# Designing a minibinder for a flavin-nucleotide-binding protein

The target was a flavin-nucleotide-binding protein from Nitrososphaerota.

Target sequence, possibly a single domain: MHSHPLGEKLENIKRNSNVGFEVDRHICFLPSYYFHPTDASQADTLYISVVMKGNAVIVEDTEEKAEALNMLMDKYQTEGEYESLDSHMSSVHEVTVIKVVPKEMRGKYKIGQHWAPAYRLKMAKKILGRERNEQAKVILEIMGIEILSDGNLKIREEPVI

Starting binder: RRLRVDRTVSNDGSRTNVLFNPEGVEFYLAETSDGILLPALFAETDADPIDLDALDLSVSFFS

In silico complex, binder last:
Amino acid sequence: MHSHPLGEKLENIKRNSNVGFEVDRHICFLPSYYFHPTDASQADTLYISVVMKGNAVIVEDTEEKAEALNMLMDKYQTEGEYESLDSHMSSVHEVTVIKVVPKEMRGKYKIGQHWAPAYRLKMAKKILGRERNEQAKVILEIMGIEILSDGNLKIREEPVI
Amino acid sequence: RRLRVDRTVSNDGSRTNVLFNPEGVEFYLAETSDGILLPALFAETDADPIDLDALDLSVSFFS
């Protein structure tokens, strides 16, 4: 059951600058067989979620728009070369940019922090065995698990998250 | 760029709930030609546990 938030977002912001906003990071799927030999309902995920509430405004200043768009380019396009956007470009004028200033930010994370250390290391070994090496390194780092030079796993003394 | 945690609110089975300090955080959304919003979160401080640049950009407006 849903309204039409995306189709009416600009008019809604003009009428009511108070907005809620959510971003997420999917970290890892956990197959059910990590937990139970046959019960598919045991499948799970690791994730981070951030829900924000604050004020939204449509950015009118073209210099601020160009800055925001260049920051977005830097985030989404890490390869190749391109000319920085500036306030004179028609593309900058034509794009709608919305600025949100959060008043409240709530996080929810599920990164294996709830598992006892021995079990957490057991799960980390399963993740290391299933995921591609580069992805597994990132996942274990988020979980606060260090891969030692001999290949053994260790829970960090200090949390990273 | 990372979020600063003010406090842990609760632990809820497999999930931990926290409150972040919103000071210095700005969030920009740009509309694509297809009407899709691309968000990026910006913060002025590096002293928090969640990397804003690593967050997936699933955006839902709600009131």

All the structures and outcomes here were predicted by a model, and none was measured experimentally.

## The binder's loops and C-terminal strand

Trial 1 gave the binder arginine in place of Phe42 and serine in place of Ala54. It ranked better than the start and became the best design so far. Arg42 still lay against target Met71 and added a salt bridge to target Glu67, while Ser54 hydrogen-bonded to target Arg25, which alanine had only rested against. Either new polar contact may have helped.

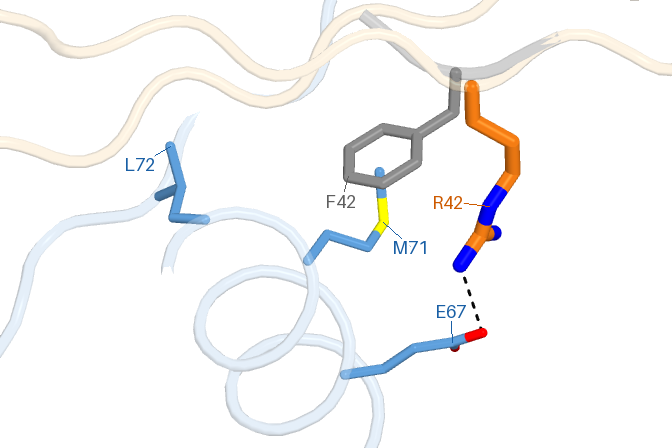
Arginine (orange) in place of binder Phe42 (gray), with target Glu67, Met71 and Leu72 (blue). Only one of the repeated predictions is pictured each time, with dashes for its possible hydrogen bonds; the discussion ignores those that don't recur across predictions.

Trial 2, with serine in place of Gly13 and proline in place of Phe61, ranked far worse. The model could not place this binder reliably. Gly13 had only grazed the target, but Phe61 had nestled against target Lys9, Ile13 and Val19. Proline lacks both an aromatic ring and a backbone NH, so it plausibly disrupted the packing and the strand.

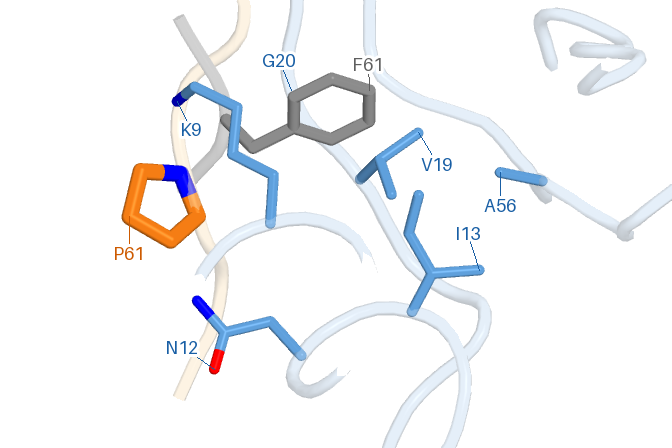
Proline in place of binder Phe61, with target Lys9, Ile13 and Val19.

Trial 3 put glycine in place of Ser14 and aspartate in place of Leu57. The pair was superior by the score and was kept. Gly14 gave up serine's packing against target Lys110 and His114, but its backbone now hydrogen-bonded to His114 as well as Gln113. Asp57 exchanged leucine's contact with target Val23 for packing against Arg25 and hydrogen bonds to the target backbone at Asp24 and His26, perhaps securing the strand.

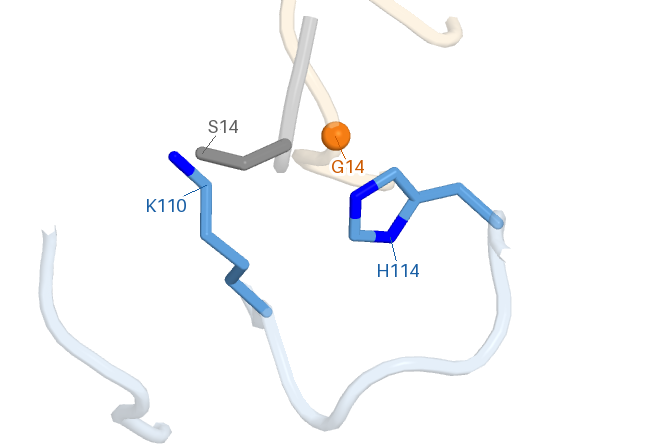
Glycine in place of binder Ser14, with target Lys110 and His114.

In trial 4, alanine in place of Ser60 and tryptophan in place of Phe62 made the design less likely to bind, by the model. Both positions retained their backbone hydrogen bonds, and tryptophan reached beyond target Gly20 to Phe21, Glu22 and Val51. However, binder Leu52, Asp53 and Asp56 lost contacts, which may have outweighed that gain.

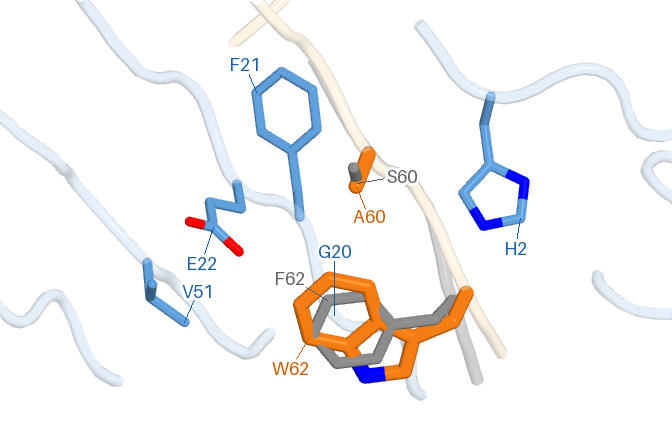
Tryptophan in place of binder Phe62 and alanine in place of Ser60, with target Gly20, Phe21, Glu22 and Val51.

Trial 5 made one substitution, histidine in place of Ser58, which was predicted to be advantageous and was carried forward. Histidine preserved serine's packing and backbone pairing with target Asp24 and added a side-chain hydrogen bond to it. A donor with longer reach probably suited this acidic neighbor.

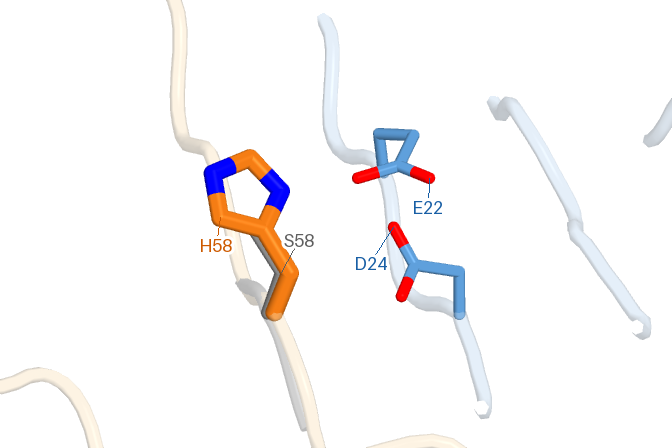
Histidine in place of binder Ser58, with target Glu22 and Asp24.

## The long loop and the aromatic contacts

Trial 6 combined glutamate in place of Phe27 with alanine in place of Leu52 and was far inferior by the score. No dependable bound arrangement emerged. Phe27 had contacted target Phe21 and Met52, and Leu52 had covered target Val50 and Met105. Putting a charge in one hydrophobic patch while uncovering another was a likely cause.

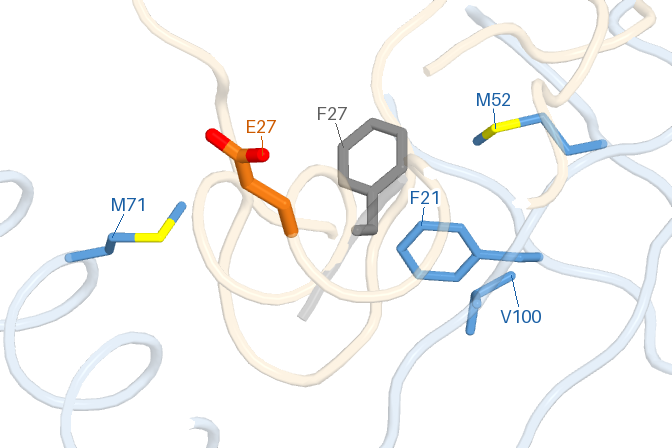
Glutamate in place of binder Phe27, overlaid on the earlier pose, with target Phe21 and Met52.

With tyrosine in place of both Leu55 and Ser63, trial 7 ranked worse. Leu55 had fitted among target Val23, Asp24, Arg25, Ile48 and Val50, whereas the bulkier Tyr55 only skimmed the surface. Tyr63 sat more closely against target Asn12 and Val19 than serine had, apparently without compensating.

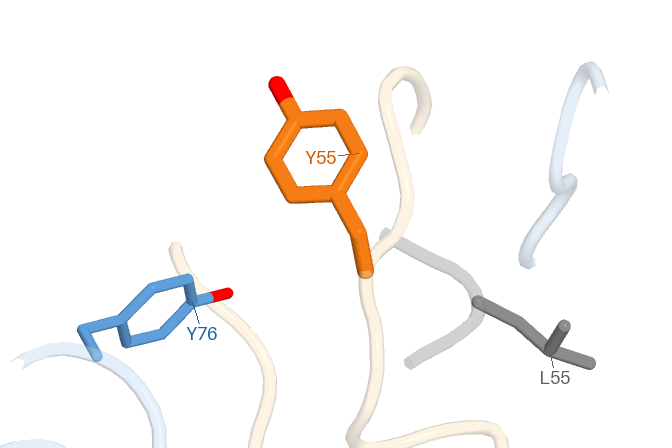
Tyrosine in place of binder Leu55, with target Tyr76 and the earlier binder overlaid on the new pose.

Trial 8 tried aspartate in place of Leu55 and tyrosine in place of Phe62, a pair predicted to be very damaging. Tyr62 reproduced phenylalanine's contacts with target Gly20, but Asp55 made no lasting contact. Together with trial 7, this suggested that the site around position 55 favored an aliphatic side chain.

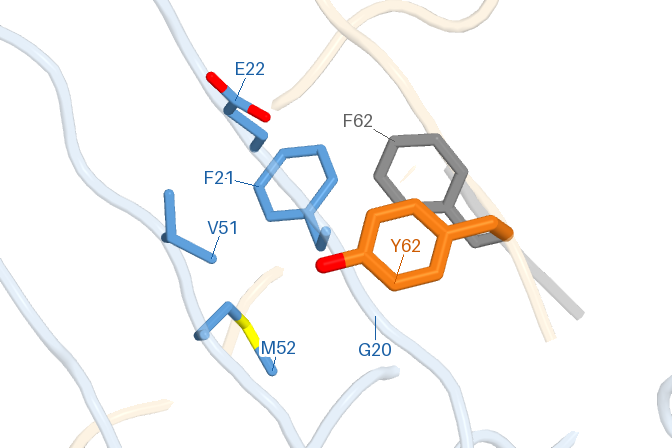
Tyrosine in place of binder Phe62, with target Gly20, Phe21 and Val51.

## The binder's second strand and its surroundings

Trial 9 introduced serine in place of Thr16 and leucine in place of Phe20. More likely to bind, by the model, it became the best design so far. Ser16 retained the hydrogen bonds to target Tyr109 and Gln113, and Leu20 retained the contacts with target Val50 and Met105 through Gly107, so the local contacts did not explain the gain. Elsewhere, binder Pro49 and Ile50 picked up target Arg25 and Ile142, respectively, while binder Arg42 lost its salt bridge.

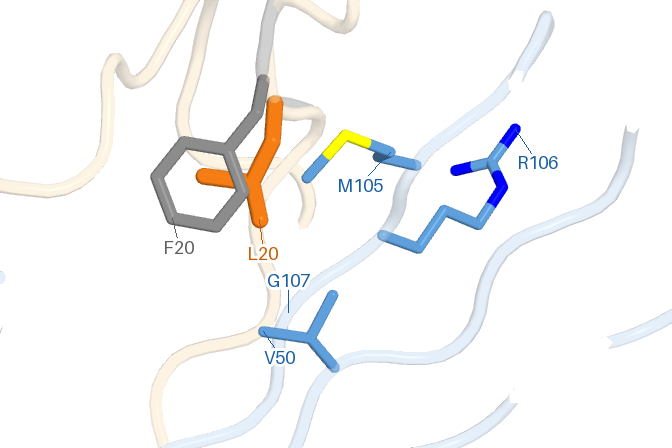
Leucine in place of binder Phe20, with target Val50, Met105, Arg106 and Gly107.

Arginine in place of Ser10 and aspartate in place of Gly13 left trial 10 inferior by the score. Neither position had engaged the target much, and that remained true. Neighboring Gly14 lost its hydrogen bond to target Gln113, perhaps because this binder loop depended on glycine's flexibility at position 13.

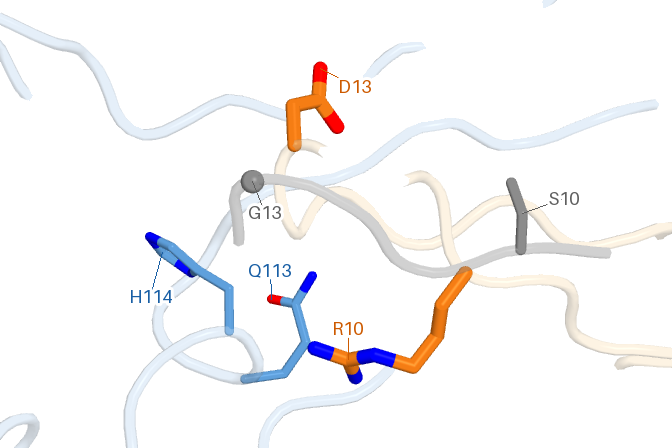
Arginine in place of binder Ser10 and aspartate in place of Gly13, with target Gln113 and His114.

Trial 11 put lysine in place of Leu20 and isoleucine in place of Tyr28. It ranked far worse, and the binder's placement became uncertain. Lysine brought a charge to the position facing target Val50 and Met105. Isoleucine removed a ring that had contacted target Val59, Ala68, Met71 and Val97, along with a hydroxyl bonded to target Glu64. Either change could have been responsible.

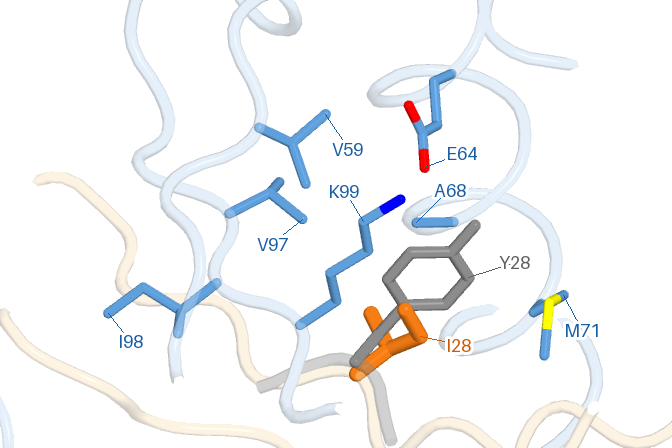
Isoleucine in place of binder Tyr28, with target Val59, Glu64, Ala68 and Met71.

In trial 12, isoleucine in place of both Leu3 and Ser16 was predicted to be severely damaging, with no reliable complex. Leu3 had touched target Ile161, and Ser16 had hydrogen-bonded to target Gln113. Since threonine had also made that bond, isoleucine's missing hydroxyl or extra bulk seemed a likelier problem than its branching.

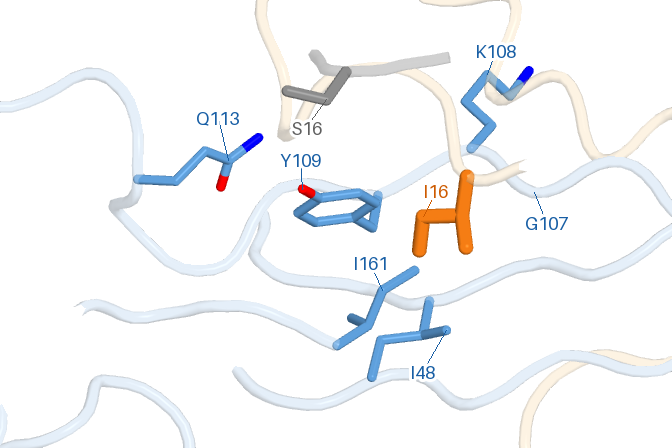
Isoleucine in place of binder Ser16, overlaid on the earlier pose, with target Tyr109 and Gln113.

## The strands around target Phe21

Trial 13, with arginine in place of Gly35 and glutamine in place of Val59, was far less likely to bind, by the model. Its position on the target was unresolved. Gly35 had made no consistent contact, while Val59 had rested on target Phe21 and Val23, a nonpolar surface probably ill suited to glutamine.

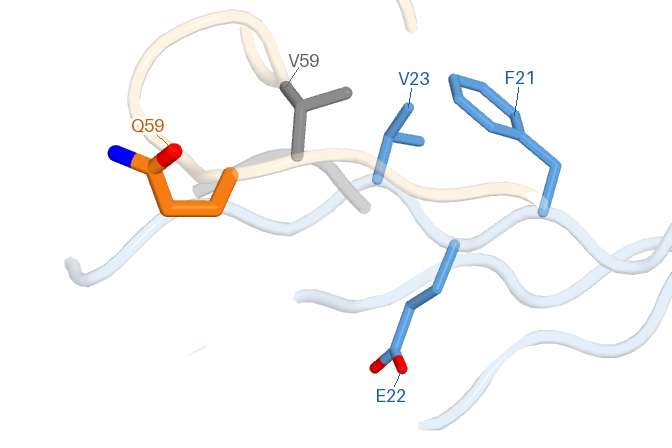
Glutamine in place of binder Val59, with target Phe21, Glu22 and Val23.

Trial 14 used serine in place of Arg15 and valine in place of Ala30, and ranked far worse. Ser15 stayed against target Lys108, lost Lys110 and hydrogen-bonded to Tyr47. Val30 pressed against target Leu72 and Val97, where alanine had offered little. Some contacts disappeared elsewhere, but these changes did not readily explain so large a drop.

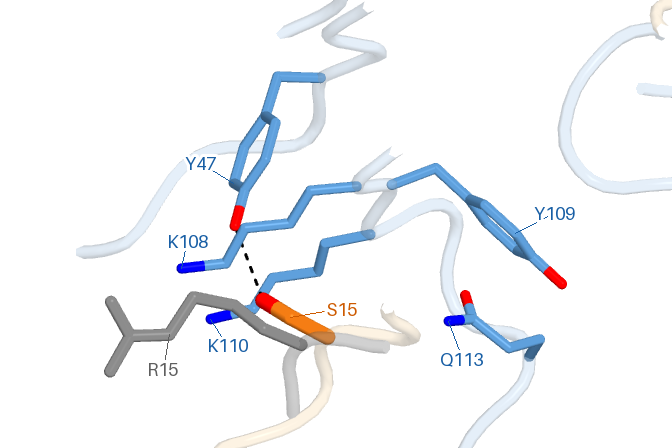
Serine in place of binder Arg15, with target Tyr47, Lys108 and Lys110.

Valine in place of Phe27 and glycine in place of Ala40 made trial 15 far inferior by the score. Val27 still reached target Phe21 and Met52 with its smaller side chain, while Gly40 only brushed target Met71 and Leu72, where alanine's methyl group had sat. Looser packing at either site may have mattered.

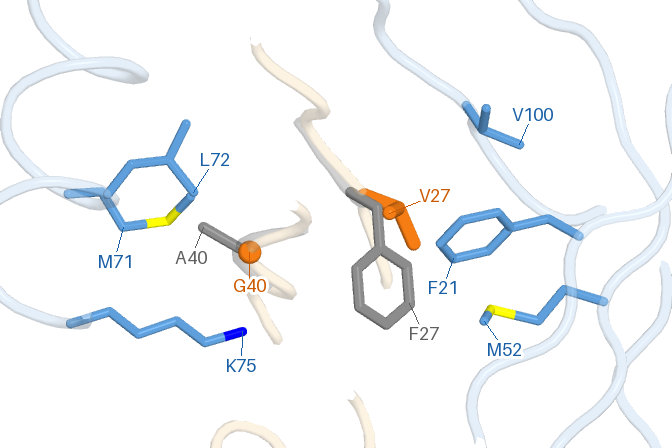
Valine in place of binder Phe27 and glycine in place of Ala40, with target Phe21, Met52, Met71 and Leu72.

Trial 16 paired leucine in place of Phe27 with arginine in place of Ser60 and ranked far worse. Arg60 kept the backbone bond to target Glu22. Leu27 contacted target Phe21 and Val100 but lost Met52. Hydrophobicity alone seemed insufficient at position 27, although every substitution there came with another.

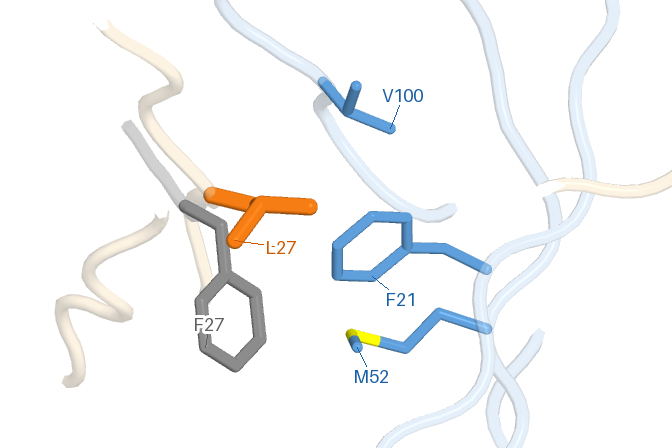
Leucine in place of binder Phe27, with target Phe21, Met52 and Val100.

## The whole interface

The best design overall came from trial 9 and also carried the substitutions of trials 1, 3 and 5. It ranked far better than the start, and its interface was predicted with confidence.

Final binder: RRLRVDRTVSNDGGRSNVLLNPEGVEFYLAETSDGILLPALRAETDADPIDLDSLDDHVSFFS

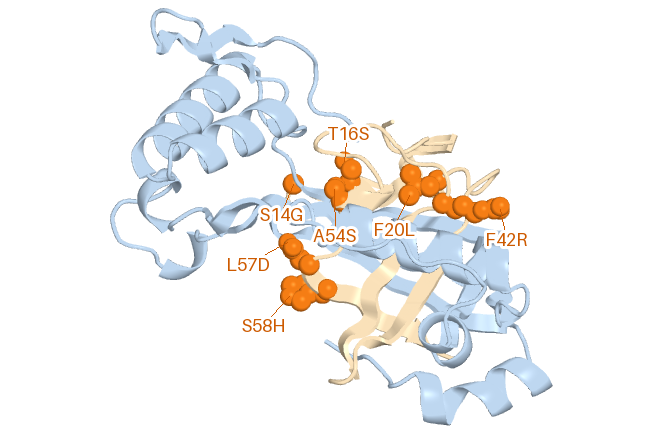
The final complex, with the target pale blue, the binder pale orange and the substituted side chains as orange spheres.

The predictions favored binder strands that paired with the target's backbone at Gly20 to Asp24, Ile98 to Val100 and Met105 to Tyr109. On the binder, they favored aromatic rings at positions 27, 28 and 61, and aliphatic side chains at 20, 40, 52, 55 and 59. Around these, they preferred glycines at 13 and 14, a small hydroxyl-bearing residue at 16, and polar groups at 54, 57 and 58 facing target Asp24 to His26. Only His58 was tested alone, so the other preferences remained inferences.

The changes to avoid, by the model, were charged or polar residues at the hydrophobic positions, proline within a pairing strand, and smaller replacements for the aromatic rings. Extra bulk at the binder's C-terminus brought no evident benefit, even when it added contacts.